# Sequence changes at the interface of a minibinder and an EAD1-containing protein

Target, an effector-associated domain EAD1-containing protein from Pseudomonadota (possibly one domain of it): MPPQDPWAALESALIEVYPFGPRDQEIWSRAGGDLSRLEFHSTGQAAWHSALRKLKQGGGGRSITFAALLKTALEDFSNHPILAAIQAP

Starting design, a 91-residue minibinder: EEEEEELTEEEYERKLEFFREFAERMRENYKEFAGADPAVLIKALREYAPELSKEQVAKYIYYRLQGKGVLSPEEMEKLKRRLEKALREED

This is the structural model for those sequences.
């Protein structure tokens, strides 16, 4: 069943595969983001929530978008069911 | 006030480095880790990341071994079932 709120689904999936936040496996930078634009949080869940809120508002770095972050995560975890469900078939 | 154990940014970065290195060791020794008792692995990793639930640690193990397909699809399904069983049987 496709997610009703793709932002919430993305957040949940990213916490699952990058449990230490946007710094985990350099995912934020690889997706075109700038870690200096993010606030520090001591848990991955809090860090992801904060980062995605900024991204939704157009922040987080020059080149990062929802689509870029999703694409980069799918390159790492191509068979993740939630990430695949967010991406249009 | 919630009394969470707050880590400094430096301490958090050291935790990140530990888990990056652990993931590399898992991939280098994937058969050993895939065959290991999942409950033992989950408990051991939670000692280093107590903020993660048992379920989160189990998913960490799963996705880090899934990576670039170091395990076959059959081996990944078996690993998934073993992790799920360990979660249902632990408090």
């Amino acid at each position: 069943m496709p997610p009703q709120d793709p932002w919430a689904a993305l957040e949940s999936a990213l916490i699952e595969v990058y449990p230490f936040g946007p710094r985990d496996q350099e995912i934020w930078s690889r997706a075109g983001g700038d870690l200096s634009r993010l606030e520090f949080h001591s848990t991955g869940q809090a860090a992801w929530h904060s980062a995605l809120r900024k991204l939704k508002q157009g922040g987080g770095g020059r080149s990062i978008t929802f689509a870029a972050l999703l694409k980069t995560a799918l390159e790492d975890f191509s068979n993740h069911p939630i990430l695949a469900a967010i991406q249009a078939p | 006030e919630e009394e969470e154990e707050e880590l400094t940014e430096e301490e958090y970065e050291r935790k990140l480095e530990f888990f990056r290195e652990f993931a590399e060791r898992m991939r280098e020794n994937y058969k050993e880790f895939a065959g290991a008792d999942p409950a033992v692995l989950i408990k051991a990793l939670r000692e280093y990341a107590p903020e993660l639930s048992k379920e989160q640690v189990a998913k960490y193990i799963y996705y880090r071994l899934q990576g670039k397909g170091v395990l076959s699809p059959e081996e990944m399904e078996k690993l998934k079932r073993r992790l799920e069983k360990a979660l249902r049987e632990e408090d």

The site has two adjoining parts. In one, the target's loops present P19, F20, R23, D24 and F40 to T43, mainly to binder helix 1 and to a binder loop carrying A49 and L52. In the other, binder helix 4 lies across target E16, V17, F77 and H80. Binder E9 and E13 form salt bridges with target R23, binder K59 with target E16, and binder R64 with target D24.

All structures and outcomes described here are computed by a model, not measured. Each step mutates the binder and is compared with the working design, the best sequence up to that point.

## Around target P19 and F20

Step 1. With Y12H in helix 1, predicted binding to the target goes down. Binder Y12 hydrogen-bonds to the backbone of target F20 and G44 and packs against F20, F40, S42 and T43. Histidine keeps the bond to F20 and the packing on F20 and F40, but loses S42, T43 and G44. Its smaller, more polar ring probably covers too little of this surface. Y12 is retained.

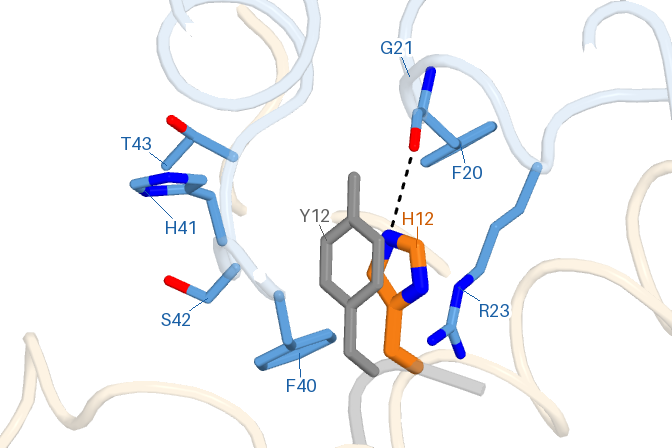
Y12H beside target F20, F40, S42 and T43, with the old side chain in gray, the new one in orange and target residues in blue. Dashes in these pictures mark polar contacts in a single prediction; a bond that most other predictions lack is treated as absent in the text.

Step 2. Q56F, in helix 4, is predicted to render the binder far less potent than the working design. Binder Q56 only grazes target I15, yet with phenylalanine the model finds no reliable placement for the binder. The position may not tolerate a hydrophobic group in place of its flexible amide, although the sparse original contact does not explain so large a loss. Q56 stays.

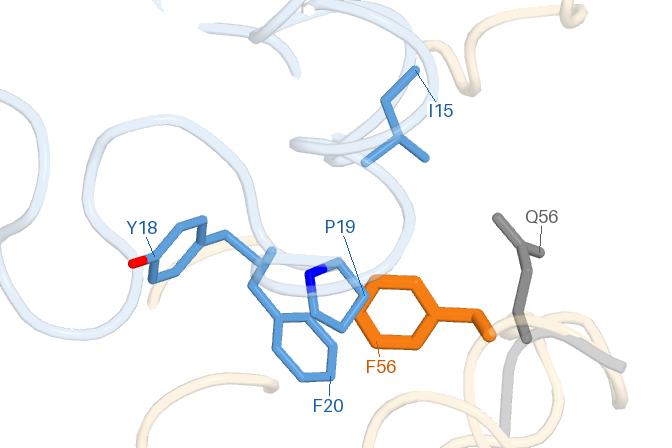
Q56F laid onto the earlier design's pose, near target I15, Y18, P19 and F20.

Step 3. Swapping in L16R in helix 1 and E51Q in the loop gives a weaker binder in the prediction. Binder L16 packs against target F20, R23 and D24. Arginine keeps the first two but brings a positive charge close to that of target R23. Elsewhere, binder A49 leaves target F20, and binder R64 loses its bonds to target V17 and D24. Position 51 has only marginal contact with target F20 before and after. Charge repulsion is a plausible cause, but the mutations are not tested separately. Neither is kept.

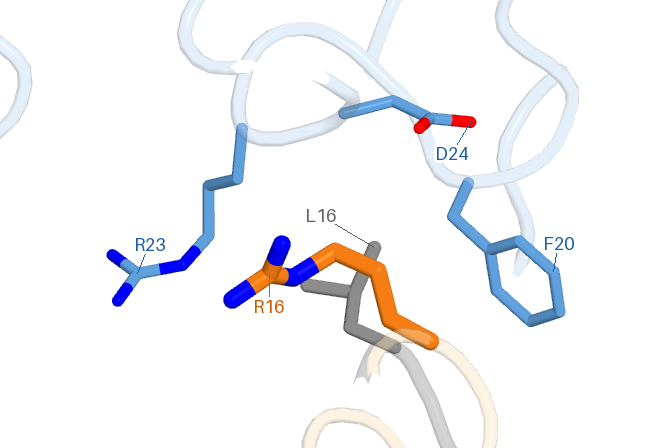
L16R next to target F20, R23 and D24.

## Around target F77, D24 and Q25

Step 4. The variant combining G67A and K68F, both in helix 4, is predicted to enhance affinity. Binder G67 scarcely reaches target D76, whereas alanine packs against target F77, and binder Y63 gains contact with target P81. Position 68 has no persistent target contact as either residue. Alanine adds a small nonpolar surface and generally favors a helix more than glycine does, but the gain can be assigned only to the pair. Both mutations enter the working design.

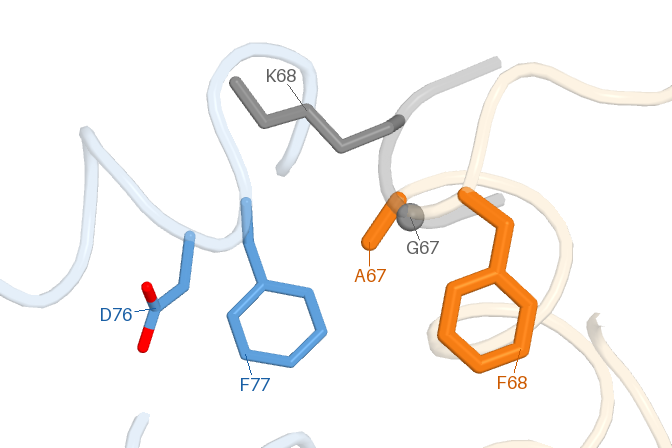
G67A and K68F, with target D76 and F77.

Step 5. If A23R is introduced in helix 1, the working design is expected to be outperformed. Binder A23 makes no lasting contact with the target, while the longer arginine forms a salt bridge with target D24 and packs against Q25. Binder Y12 also gains contact with target R23. Meanwhile, binder R64 gives up its contacts with target V17, D24 and Q25. The new arginine appears to take over the acidic partner, perhaps from a better angle. A23R is carried forward.

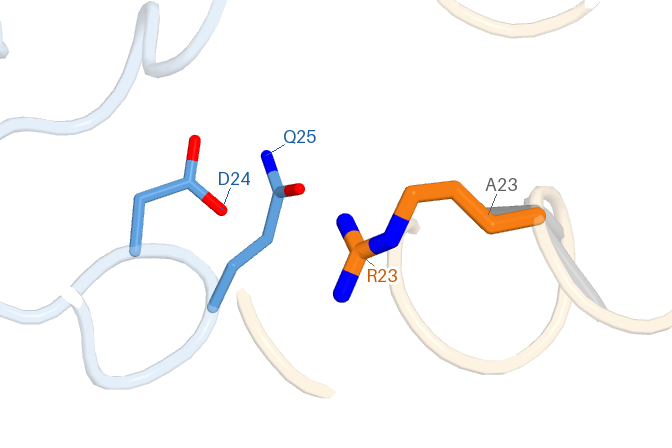
A23R with target D24 and Q25.

Step 6. The R64Q variant, modelled in complex with the target, appears to be a stronger binder. By this stage binder R64, in helix 4, only packs against target F77. Glutamine preserves that contact and hydrogen-bonds to target Q25 and the backbone of V17, although binder Y12 loses contact with target R23, and binder L16 with target D24. With another arginine now on helix 1, a shorter, neutral amide probably suits these polar groups better. R64Q joins the working design.

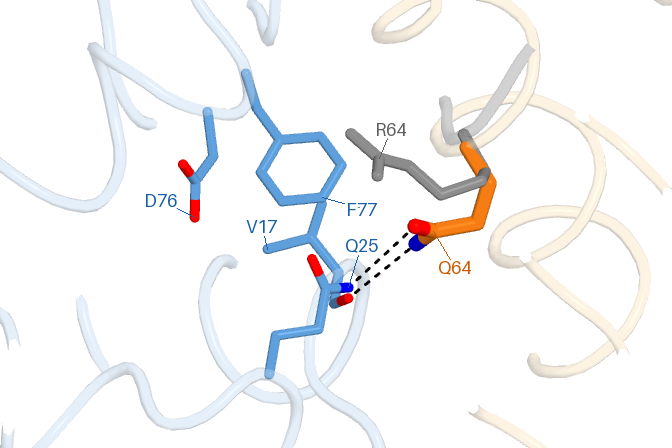
R64Q among target V17, Q25, D76 and F77.

## Helix 3 and the adjoining loop

Step 7. When A44I and Y48K are made together in helix 3, predicted binding stays about the same. Neither position contacts the target consistently, before or after. The added bulk at one and the new charge at the other therefore have no evident partner across the interface. The pair is not adopted.

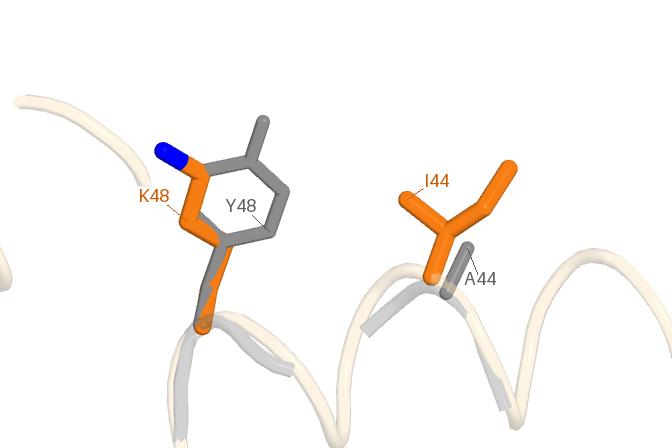
A44I and Y48K, with no target residue close enough to be drawn.

Step 8. E51R may, according to the model, leave the binder less potent than the working design. Binder E51 now packs against target T43, and arginine does too. The differences lie elsewhere: binder K15 and L52 both lose their packing on target F20, while binder L16 regains target D24. The charge reversal or longer side chain may shift the residues enclosing the F20 ring. E51 is retained.

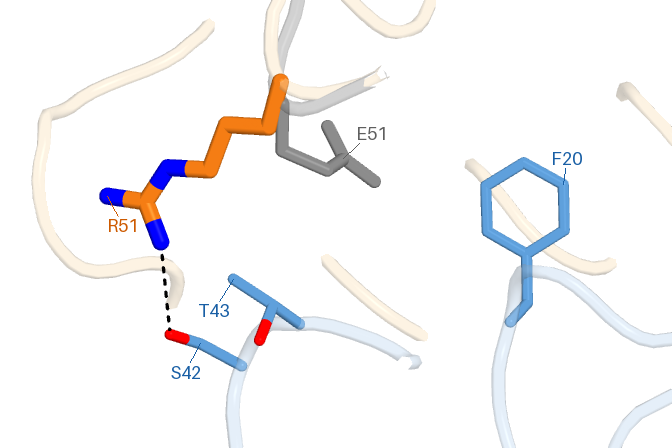
E51R near target F20, S42 and T43.

Step 9. With L52V swapped in, the design ends up a weaker binder in the model. Binder L52 packs from the loop onto target P19 and F20, whereas valine loses P19 and only brushes F20. Both side chains are hydrophobic, so the likely difference is reach, valine being a carbon shorter and branched next to the backbone. L52 stays.

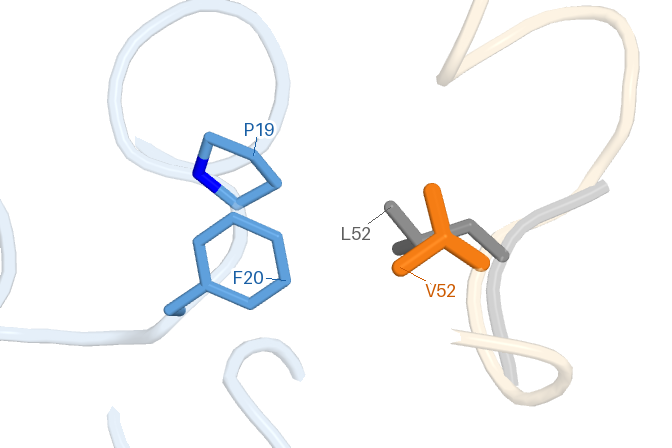
L52V beside target P19 and F20.

## The periphery of the binder

Step 10. Variant E17R is predicted to preserve affinity. Although it follows binder L16 in helix 1, position 17 has no sustained target contact with either side chain. This probably explains why even a charge reversal matters little. The working design is unchanged.

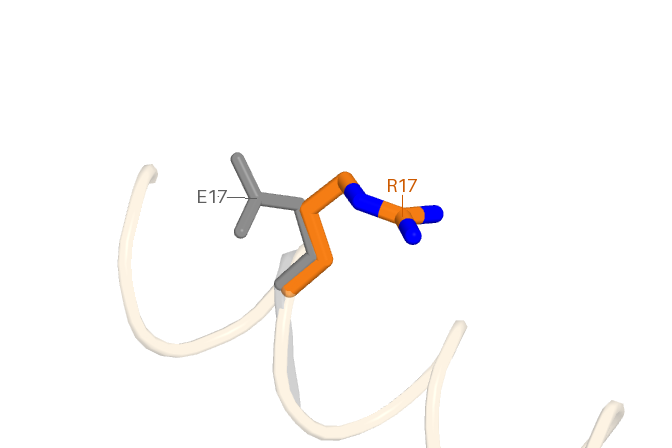
E17R, with no target residue within drawing range.

Step 11. If E5Q is introduced, the variant is expected to roughly match the working design. Binder residue 5 lies in a loop near the N terminus and only skims target S42, whether as acid or amide. Its charge seems to contribute little, and the mutation is not taken forward.

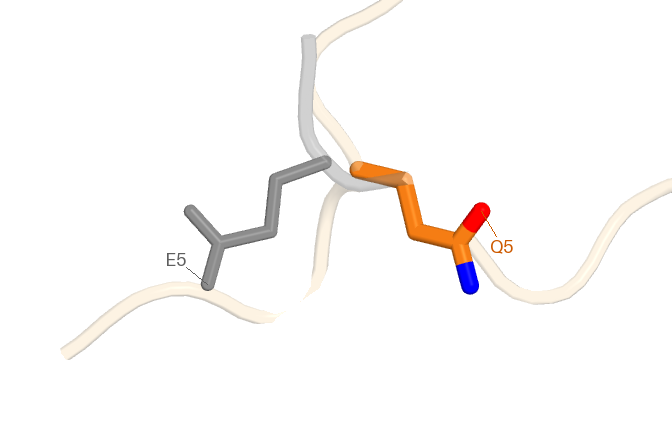
E5Q, with no target residue near enough to be shown.

Step 12. Modelled with the target, the V40E variant seems essentially no different as a binder. This helix 3 position makes no steady target contact as valine or glutamate, so the new charge has no apparent effect on the interface. V40 remains.

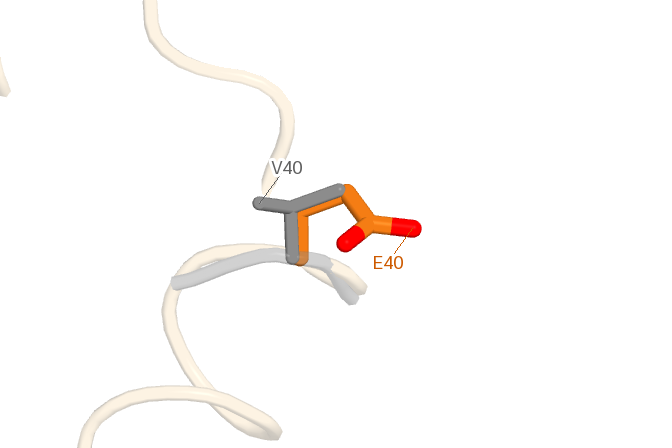
V40E, with no target residue close enough to appear.

## Target F40 to T43

Step 13. With Y12E and E51L made together, predicted binding goes down. In the working design, binder Y12 hydrogen-bonds to the target F20 backbone and packs against F40, S42 and T43. Glutamate retains only the F40 contact. Leucine at binder position 51 trades packing on target T43 for glancing contact with S42 and T43. Loss of the aromatic ring is a plausible cause, but both positions lose contact and their effects cannot be separated. Both mutations are discarded.

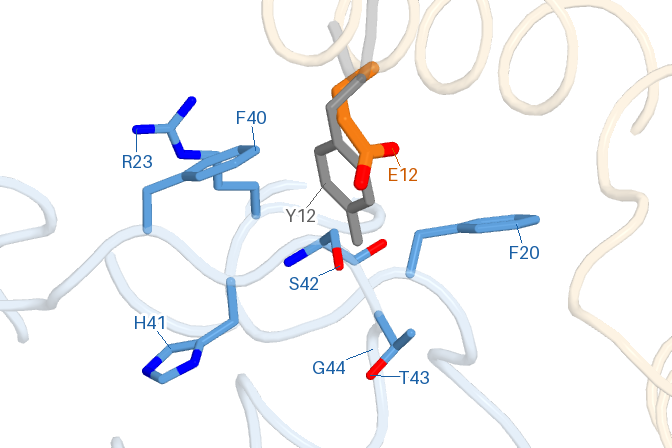
Y12E with target F20, R23 and the segment from F40 to G44.

Step 14. Y12F is predicted to leave the binder about as potent as the working design. Phenylalanine loses the tyrosine's hydrogen bond and its contact with target T43, but packs against target F20, F40 and S42. In step 1, histidine keeps a hydrogen bond to target F20 and still fares worse. Together these results suggest that the six-membered aromatic ring matters more than the bond. Y12 is kept.

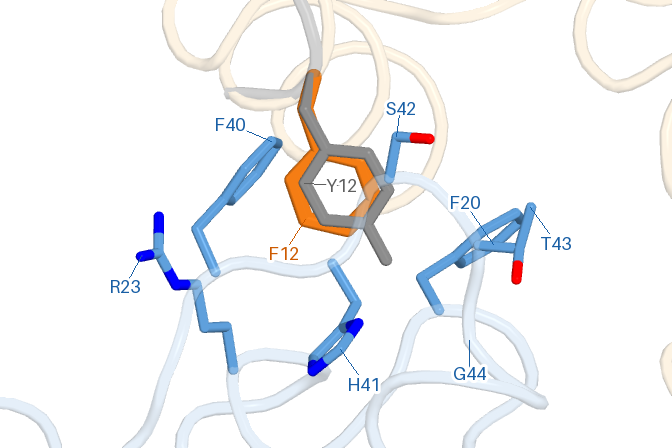
Y12F with target F20, R23, F40, S42 and T43.

## Target I15 and E16

Step 15. Swapping in Q56V yields a weaker binder by prediction. Binder Q56 lightly touches target I15 and Q45, and valine has similarly faint contacts with target I15, E16 and P19. These contacts do not account for the loss. Since both valine and phenylalanine fare worse, bulk alone is an unlikely explanation, and the polarity or flexibility of glutamine may be what counts. Q56 is retained.

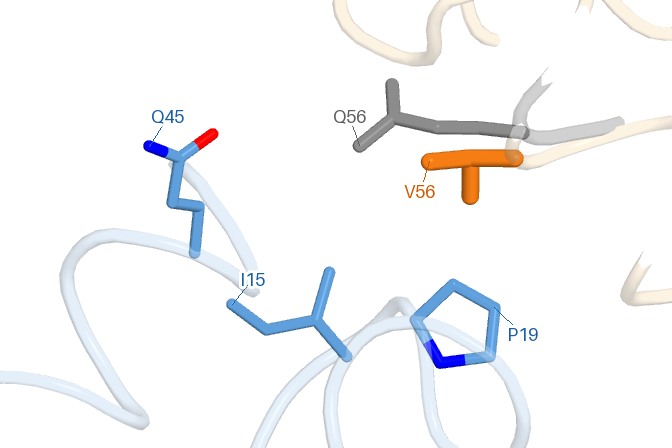
Q56V near target I15, P19 and Q45.

Step 16. Variant K59V is computed to be roughly neutral for affinity. Binder K59, in helix 4, both packs against target E16 and forms a salt bridge with it, and valine keeps only the packing. The ion pair apparently adds little, as is common when water competes for the charges. K59 stays.

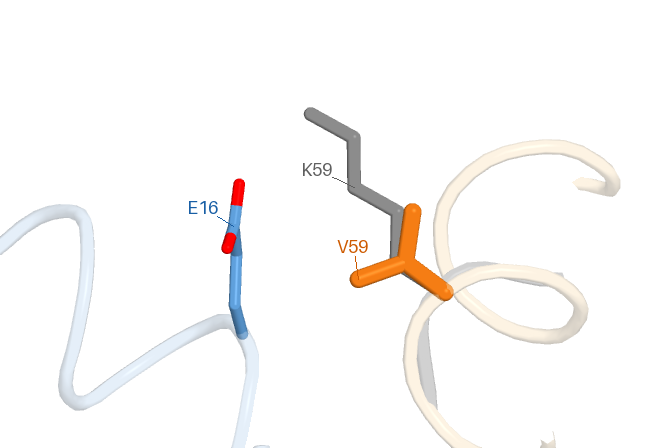
K59V next to target E16.

## The complete interface

The best design overall carries A23R, R64Q, G67A and K68F: EEEEEELTEEEYERKLEFFREFRERMRENYKEFAGADPAVLIKALREYAPELSKEQVAKYIYYQLQAFGVLSPEEMEKLKRRLEKALREED

It is predicted to bind far better than the starting design, and its interface is modelled with confidence. In this model binder R23 still packs against target Q25, but its salt bridge with target D24 is no longer seen. Binder Q66 contacts target N79.

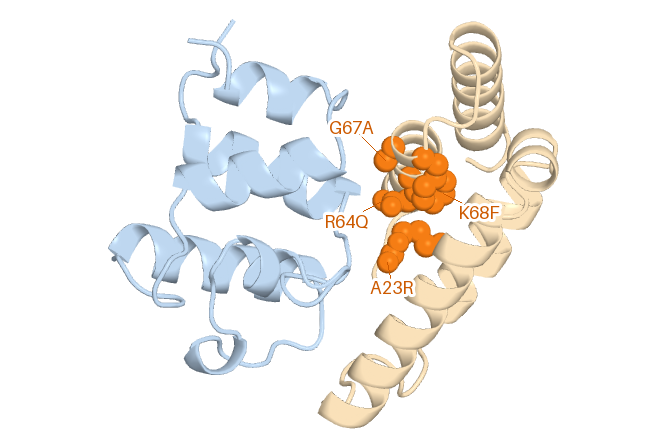
The whole final complex, with the target in pale blue, the binder in pale orange and the side chains that differ from the start as orange spheres.

The predictions favor a binder that encloses target P19 and F20 with nonpolar surface, supplied here by binder K15, L16, F19, A49, L52 and Y60. Binder position 52 does better with the reach of leucine than with valine, and position 12 needs tyrosine or phenylalanine against target F40 and S42. Target R23 is met by binder E9 and E13 throughout, though neither is varied.

Near target D24 and Q25, the predictions favor arginine at binder position 23, combined with a hydrogen-bonding glutamine at 64. Target F77 is covered by binder Y63, Q64 and A67, the last supported only together with F68. The salt bridge from binder K59 appears dispensable, and the mutations tried at binder positions 5, 17, 40, 44 and 48 make little difference.

The predictions disfavor histidine at binder position 12, arginine at 51, valine at 52, and valine or especially phenylalanine at 56, despite that position's slight contact. Glutamate at 12 and a positive charge at 16, close to target R23, also look best avoided, although each is tested only alongside a second mutation.